# A minibinder against epididymal secretory protein E1

The site on this lophotrochozoan epididymal secretory protein E1 is largely nonpolar. Its strands and loops present valines, isoleucines, prolines and aromatic rings, with few charged side chains. A binder must fit this uneven surface without stranding polar groups away from water.

Target sequence: MCRPFVFLVCCLATSSLAMNVKFKDCGSAVGKISTVDVEPCKKEPCTLVRGTNATVTVAFKANEAATKLTASVHGIVAGVPVPFQVPVSNGCAPSGVACPTKTGQDYNYSTYVPVLKIYPKISVVVKWELKDQNGKDMFCFVIPAVIS

Starting binder, 94 residues: DGNVTEDDVDIVEDHIDEIEKILKGSKLDKLLKKARKRAKKMRKILRKYGKGTKKEDERLKVLMFAVIPIYMRLEQGKATLEEVKKNLERALKN

A model of the two together, with the target as the first chain:
């Protein structure tokens, strides 16, 4: 009748390290970023391991009542912006943000980025925009990363 | 070591082939031909010299990074011709 205790231990996720990373704001027009966390990340620049997912969490303050938020992410490679695929591009409820936002309220945005096995090993600058219904950036940040 | 290989060139050419299949008859044939020419040039460099310079490697890696998500978005029915044109032009700029 009772489930084996070993079953519960096997269901525990392996620990991974999230890191509060240094970021550069690239034009957060209608919000203000407090922190950017990347998981896994053990040292900067974060290593994005091919065949895995990276999780990004952004703490920010909204400066408007945004009804829609859409992620637009680029990897800048040798100065050329190339779109990254973000499977969950809806930055509202699916990403932890209750829309419409309230001016002055703090939010935690979180989603994942698949790092495809077929990507080349290269240094990239990740540019992450979360755009409102009018195309304005609730936030924009850039962080360096290494695809490995 | 992170150097471009012929396998990387194969990946680029395979994605260009799939993009061409999806976009058959589009006005992007010239851009796709330019992308393929860059891949073929890199293959020649690799066969003649064994490796590219840093700049030559970066040119192929940029193209590789561009064609993969273009293909994925086209396959999902989520890309427009203008999006594809813009991203290819950016990737092929020098």
């Amino acid at each position: 009748m009772c489930r084996p205790f070993v079953f519960l231990v096997c269901c525990l996720a392996t620990s991974s390290l999230a890191m509060n990373v240094k970021f550069k704001d690239c034009g957060s027009a209608v919000g203000k970023i407090s922190t950017v966390d990347v998981e896994p990340c053990k040292k900067e620049p974060c290593t994005l391991v091919r065949g895995t997912n990276a999780t990004v969490t952004v703490a920010f303050k909204a400066n408007e009542a945004a009804t829609k938020l859409t992620a637009s992410v680029h990897g800048i490679v040798a100065g050329v912006p190339v779109p990254f695929q973000v499977p969950v591009s809806n930055g509202c409820a699916p990403s932890g943000v209750a829309c419409p936002t309230k001016t002055g309220q703090d939010y935690n945005y979180s989603t994942y980025v698949p790092v495809l096995k077929i990507y080349p090993k290269i240094s990239v600058v990740v540019k992450w925009e979360l755009k409102d219904q009018n195309g304005k950036d609730m936030f924009c940040f850039v962080i360096p990363a290494v695809i490995s | 070591d992170g150097n471009v290989t012929e396998d990387d060139v194969d990946i680029v050419e395979d994605h260009i082939d799939e993009i061409e299949k999806i976009l058959k008859g589009s006005k992007l044939d010239k851009l796709l031909k330019k992308a393929r020419k860059r891949a073929k040039k890199m293959r020649k460099i690799l066969r003649k010299y064994g490796k590219g310079t840093k700049k030559e490697d970066e040119r192929l890696k940029v193209l590789m990074f561009a064609v993969i998500p273009i293909y994925m978005r086209l396959e999902q029915g989520k890309a427009t011709l203008e999006e594809v044109k813009k991203n290819l032009e950016r990737a092929l700029k020098n």

The starting design meets the target mainly through helix 3, with additional contacts from helix 4. All structures and binding outcomes here come from computational prediction, not measurement. Each round makes one binder mutation in the template, the best design up to that point.

## The end of helix 3 and the adjoining loop

Round 1. After K78Q, the binder is predicted to show about the same affinity as the template. Neither side chain holds a steady target contact from this loop, which may explain why the charge matters little. The template is unchanged.

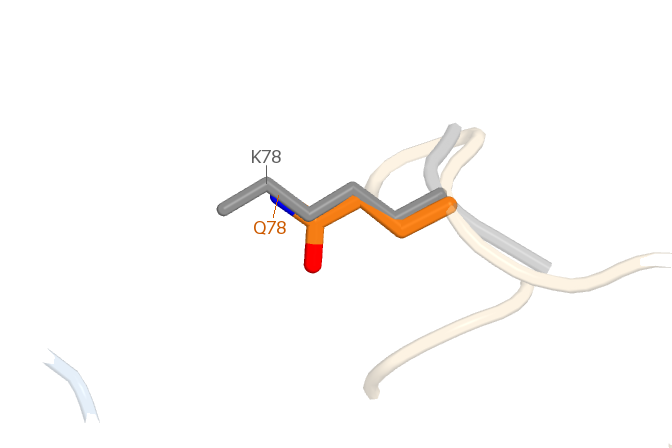
K78Q, with no target residue near enough to draw; close-ups show the old side chain in gray, the new in orange and target residues in blue. In every panel, a dashed line is a polar contact in that particular model; the text goes by what most predictions agree on, which may be fewer bonds.

Round 2. With Q76S, predicted binding stays roughly where it was. Neither glutamine nor the shorter serine engages the target consistently from this helix 3 position, and Q76 is retained.

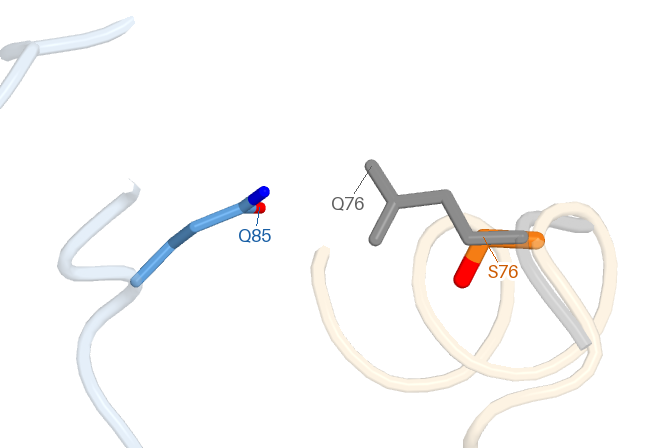
Q76S, shown with target Q85.

## The face of helix 3

Round 3. A66E is predicted to make the binder hold the target far less tightly. A66 only grazes target V82, and the variant cannot be placed reliably. A larger, charged side chain probably finds neither room nor water against this nonpolar strand. Alanine stays.

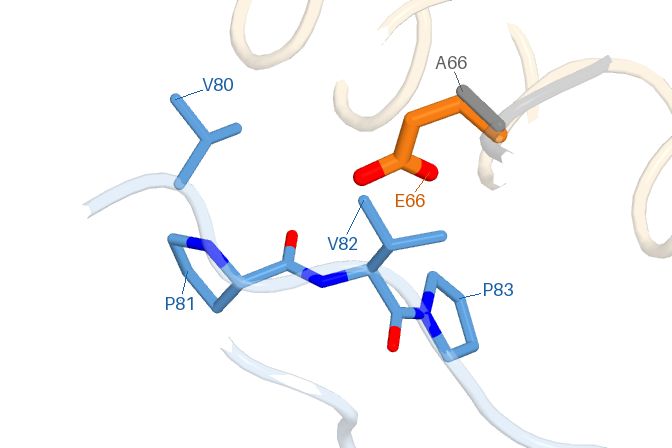
A66E laid onto the earlier design's pose, with target V80, P81, V82 and P83.

Round 4. For the F65W variant, the modelled interface binds far worse. F65 nestles among target V77, V82, F84, Y119 and I147, whereas the variant has no dependable binding geometry. The larger indole may not fit this hollow, and the mutation is discarded.

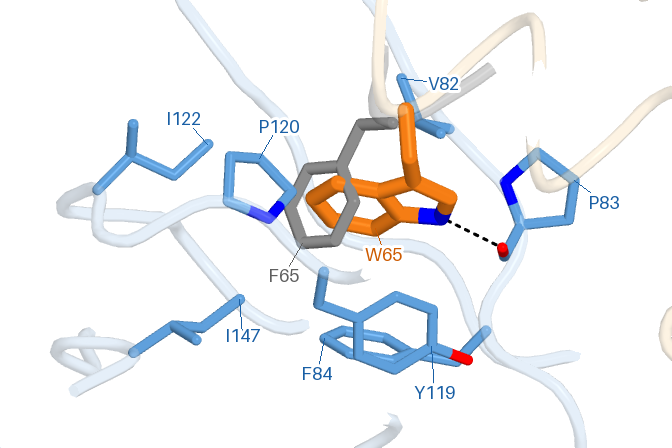
F65W, with target V82, F84, Y119, P120 and I147 among the surrounding residues.

Round 5. After M72T, computed affinity is about level with the template. Methionine rests against target L116, while the shorter threonine only brushes target Q85. The L116 contact thus appears dispensable, though M72 remains.

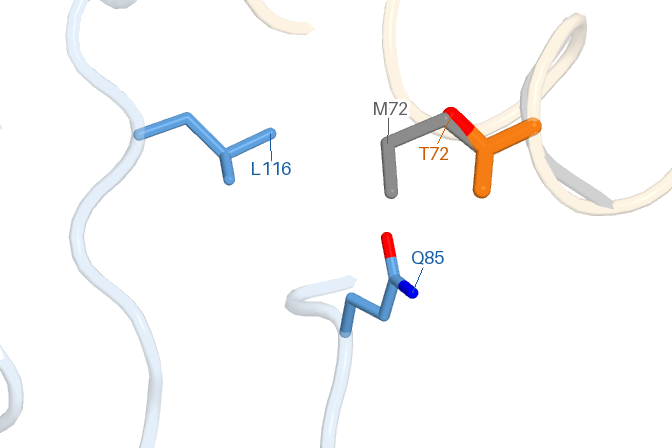
M72T, shown with target Q85 and L116.

Round 6. With M72L, predicted binding again holds steady. Leucine stays nonpolar but makes only glancing contact with target Q85 and L116. Position 72 seems tolerant, and the template is unchanged.

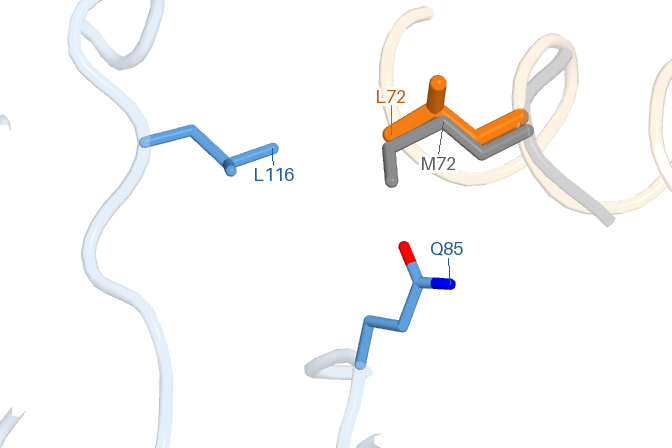
M72L, shown with target Q85 and L116.

## The target's I118–P120 loop

Round 7. M64Q is predicted to make the binder hold the target far more tightly. Methionine lies against target P120; glutamine keeps this contact and adds a hydrogen bond to the backbone of target I118. Pairing with a main-chain polar group plausibly anchors helix 3 to the loop, even though binder M72 loses its contact with target L116. M64Q enters the template.

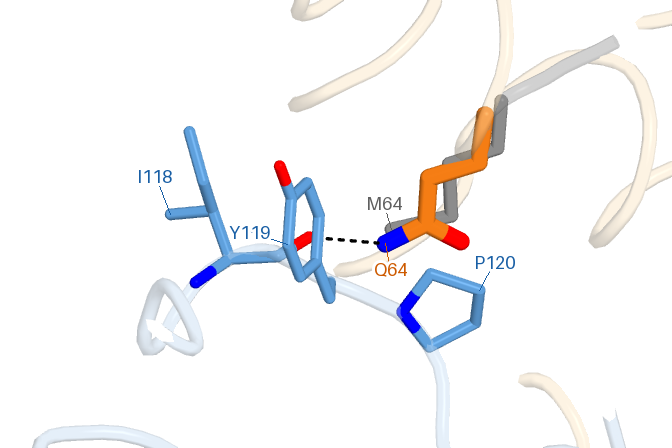
M64Q, shown with target I118, Y119 and P120.

Round 8. For the Q64S variant, the modelled interface binds worse. Serine still meets target P120, and binder F65 gains contact with target I122, but the hydrogen bond to target I118 disappears. Methionine lacks that bond too, suggesting that the position needs both polarity and reach. Q64 stays.

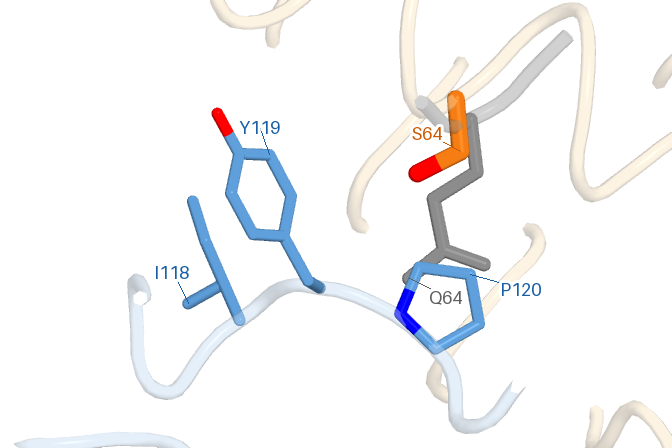
Q64S, shown with target I118, Y119 and P120.

Round 9. After I68L, the binder shows a large predicted loss in affinity. Isoleucine sits against target I118 and Y119, while the leucine variant yields no trustworthy placement. Since the two are isomers, the branching of the side chain is a likelier cause than its hydrophobicity. I68 is kept.

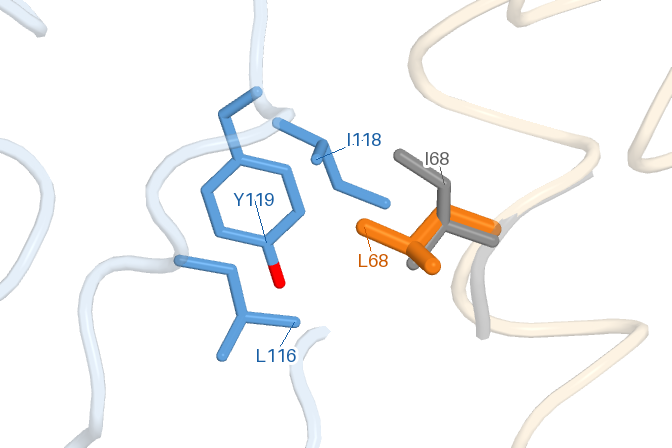
I68L, shown with target L116, I118 and Y119.

## The hollow between target V77 and Y119

Round 10. With F65H, predicted binding gets far worse. In this template, F65 contacts target G75, V77, V82, F84, Y119, P120 and I147; with histidine, the complex is uncertain. A smaller, polar ring would probably fill the hollow poorly and bury unpaired nitrogens. The mutation is discarded.

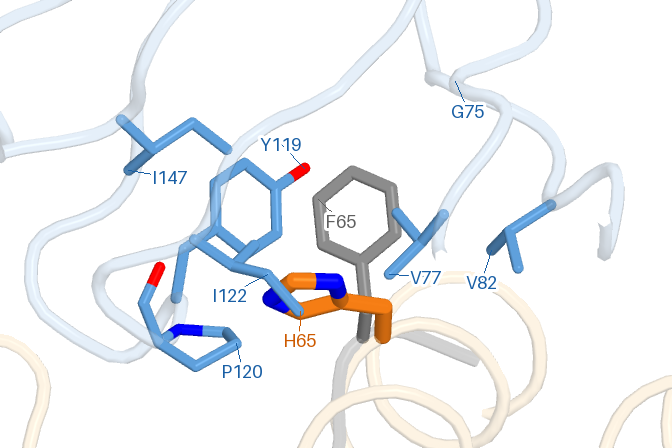
F65H laid onto the earlier design's pose, with target residues including V77, V82, Y119 and I147.

Round 11. F65Y is predicted to weaken the binder's hold sharply. Tyrosine adds only a hydroxyl to the ring in that same hollow, yet no reliable arrangement emerges. Together with tryptophan and histidine, it suggests a site sensitive to both size and polarity. F65 remains.

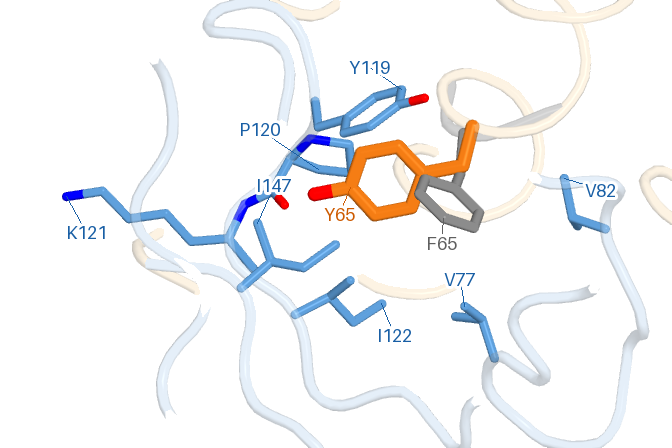
F65Y laid onto the earlier design's pose, with target residues including V77, Y119, I122 and I147.

## The target's V82–Q85 segment

Round 12. For the N87Q variant, the modelled interface binds about as before. Asparagine on helix 4 leans on target P83, whereas the longer glutamine only skims it. Extra length appears to offer nothing, and the template is unchanged.

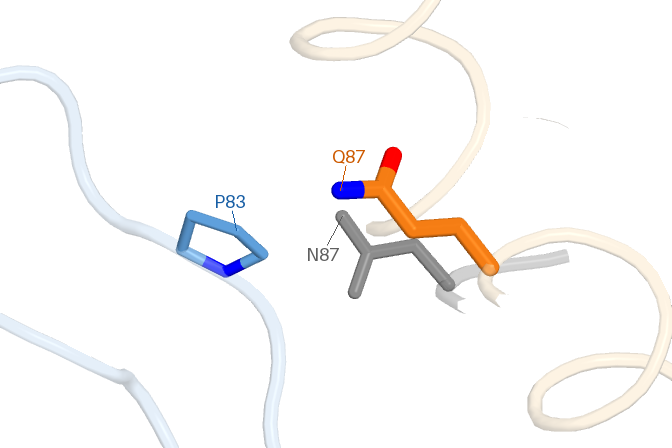
N87Q, shown with target P83.

Round 13. After P69N, the binder shows a predicted gain in affinity. Proline, in helix 3, makes marginal contact with target V82, P83 and Q85. Asparagine settles against target P83 and F84 and hydrogen-bonds to target Y119. Elsewhere, binder R73 gains a hydrogen bond to target Q85 and M72 regains target L116, while F65 loses target I147.

The new polar contacts may explain the gain. So may the removal of proline, which cannot donate a helical backbone hydrogen bond; this round does not separate the two. P69N is carried forward.

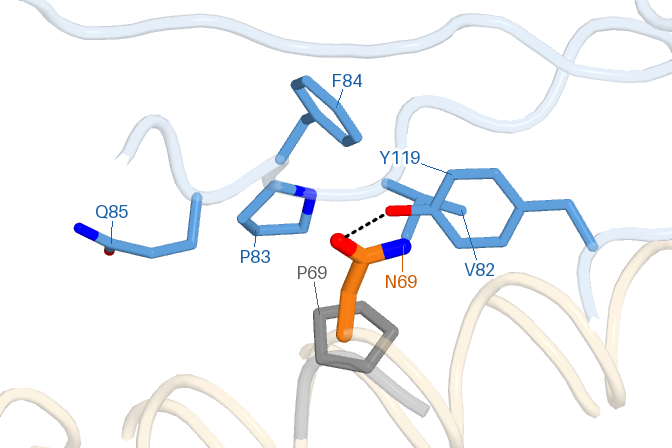
P69N, shown with target V82, P83, F84, Q85 and Y119.

## The N-terminus and the flanks of the interface

Round 14. With D1N, predicted binding is essentially unchanged. The terminal aspartate grazes target K121, while the neutral asparagine lies against target I122. A chain end may be too mobile for either contact to matter much. D1 stays.

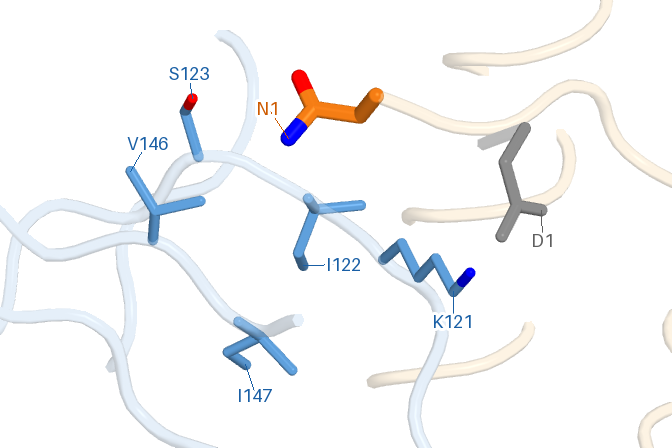
D1N, with the old binder laid onto the new pose and target residues including K121 and I122.

Round 15. N87T is predicted to make the binder hold the target more tightly. Asparagine contacts target P83, whereas threonine covers both V82 and P83. Binder F65 also recovers target I147, and N69 now nestles against target V82 and Y119. Threonine's compact, methyl-bearing branch plausibly suits this nonpolar patch better than an amide does. N87T joins the template.

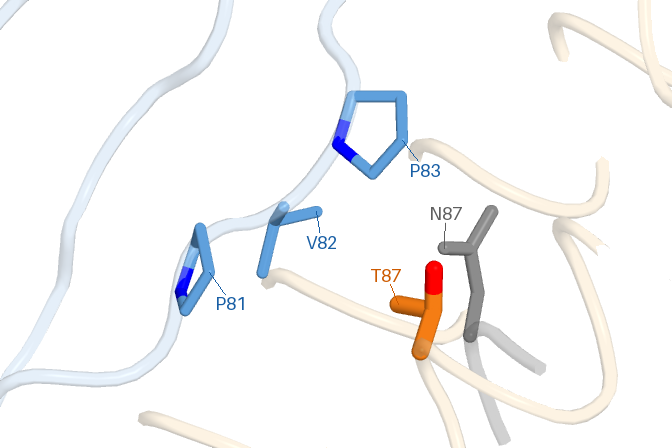
N87T, shown with target P81, V82 and P83.

Round 16. For the V62L variant, the modelled interface binds much as before. Both side chains contact target V77 and V80 from helix 3, although with leucine binder E58 loses target A78. The added bulk brings no evident benefit, so V62 is retained.

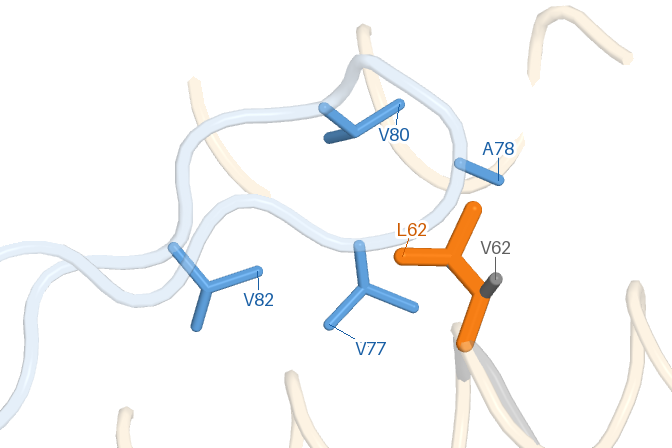
V62L, shown with target V77, A78, V80 and V82.

## The assembled interface

The best design is the round 15 template, carrying M64Q, P69N and N87T. It is predicted to bind far better than the starting design, with a confidently modelled interface.

Final binder: DGNVTEDDVDIVEDHIDEIEKILKGSKLDKLLKKARKRAKKMRKILRKYGKGTKKEDERLKVLQFAVINIYMRLEQGKATLEEVKKTLERALKN

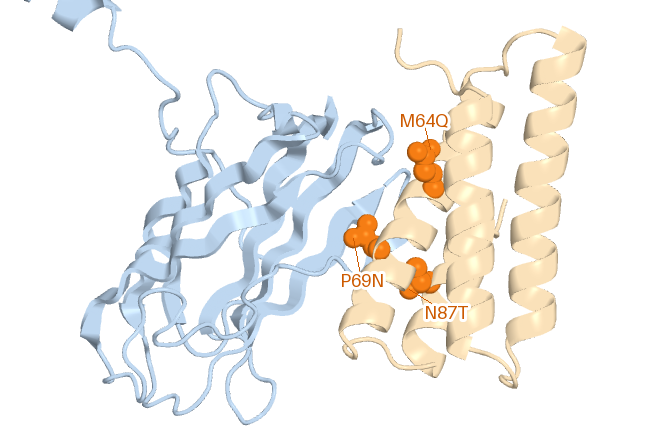
The final complex, with the target pale blue, the binder pale orange and side chains that differ from the start as orange spheres.

The predictions favor a closely fitted nonpolar center on helix 3: phenylalanine at 65 among target V77, V82 and Y119, isoleucine at 68 against target I118 and Y119, and a small alanine at 66 beside target V82. They disfavor tryptophan, histidine or tyrosine at 65, leucine at 68 and glutamate at 66.

Around this center, the models favor polar side chains that reach a partner. Glutamine at 64 bonds to the backbone of target I118, which serine fails to do, and asparagine in place of proline at 69 bonds to target Y119. On helix 4, threonine at 87 is preferred against target V82 and P83.

Binder position 62 accepts valine or leucine, and positions 1, 72, 76 and 78 tolerate the substitutions tried. Binder K61 and R73 also hydrogen-bond to the target, at the K121 backbone and at Q85 respectively, but neither is varied, so their contributions remain untested.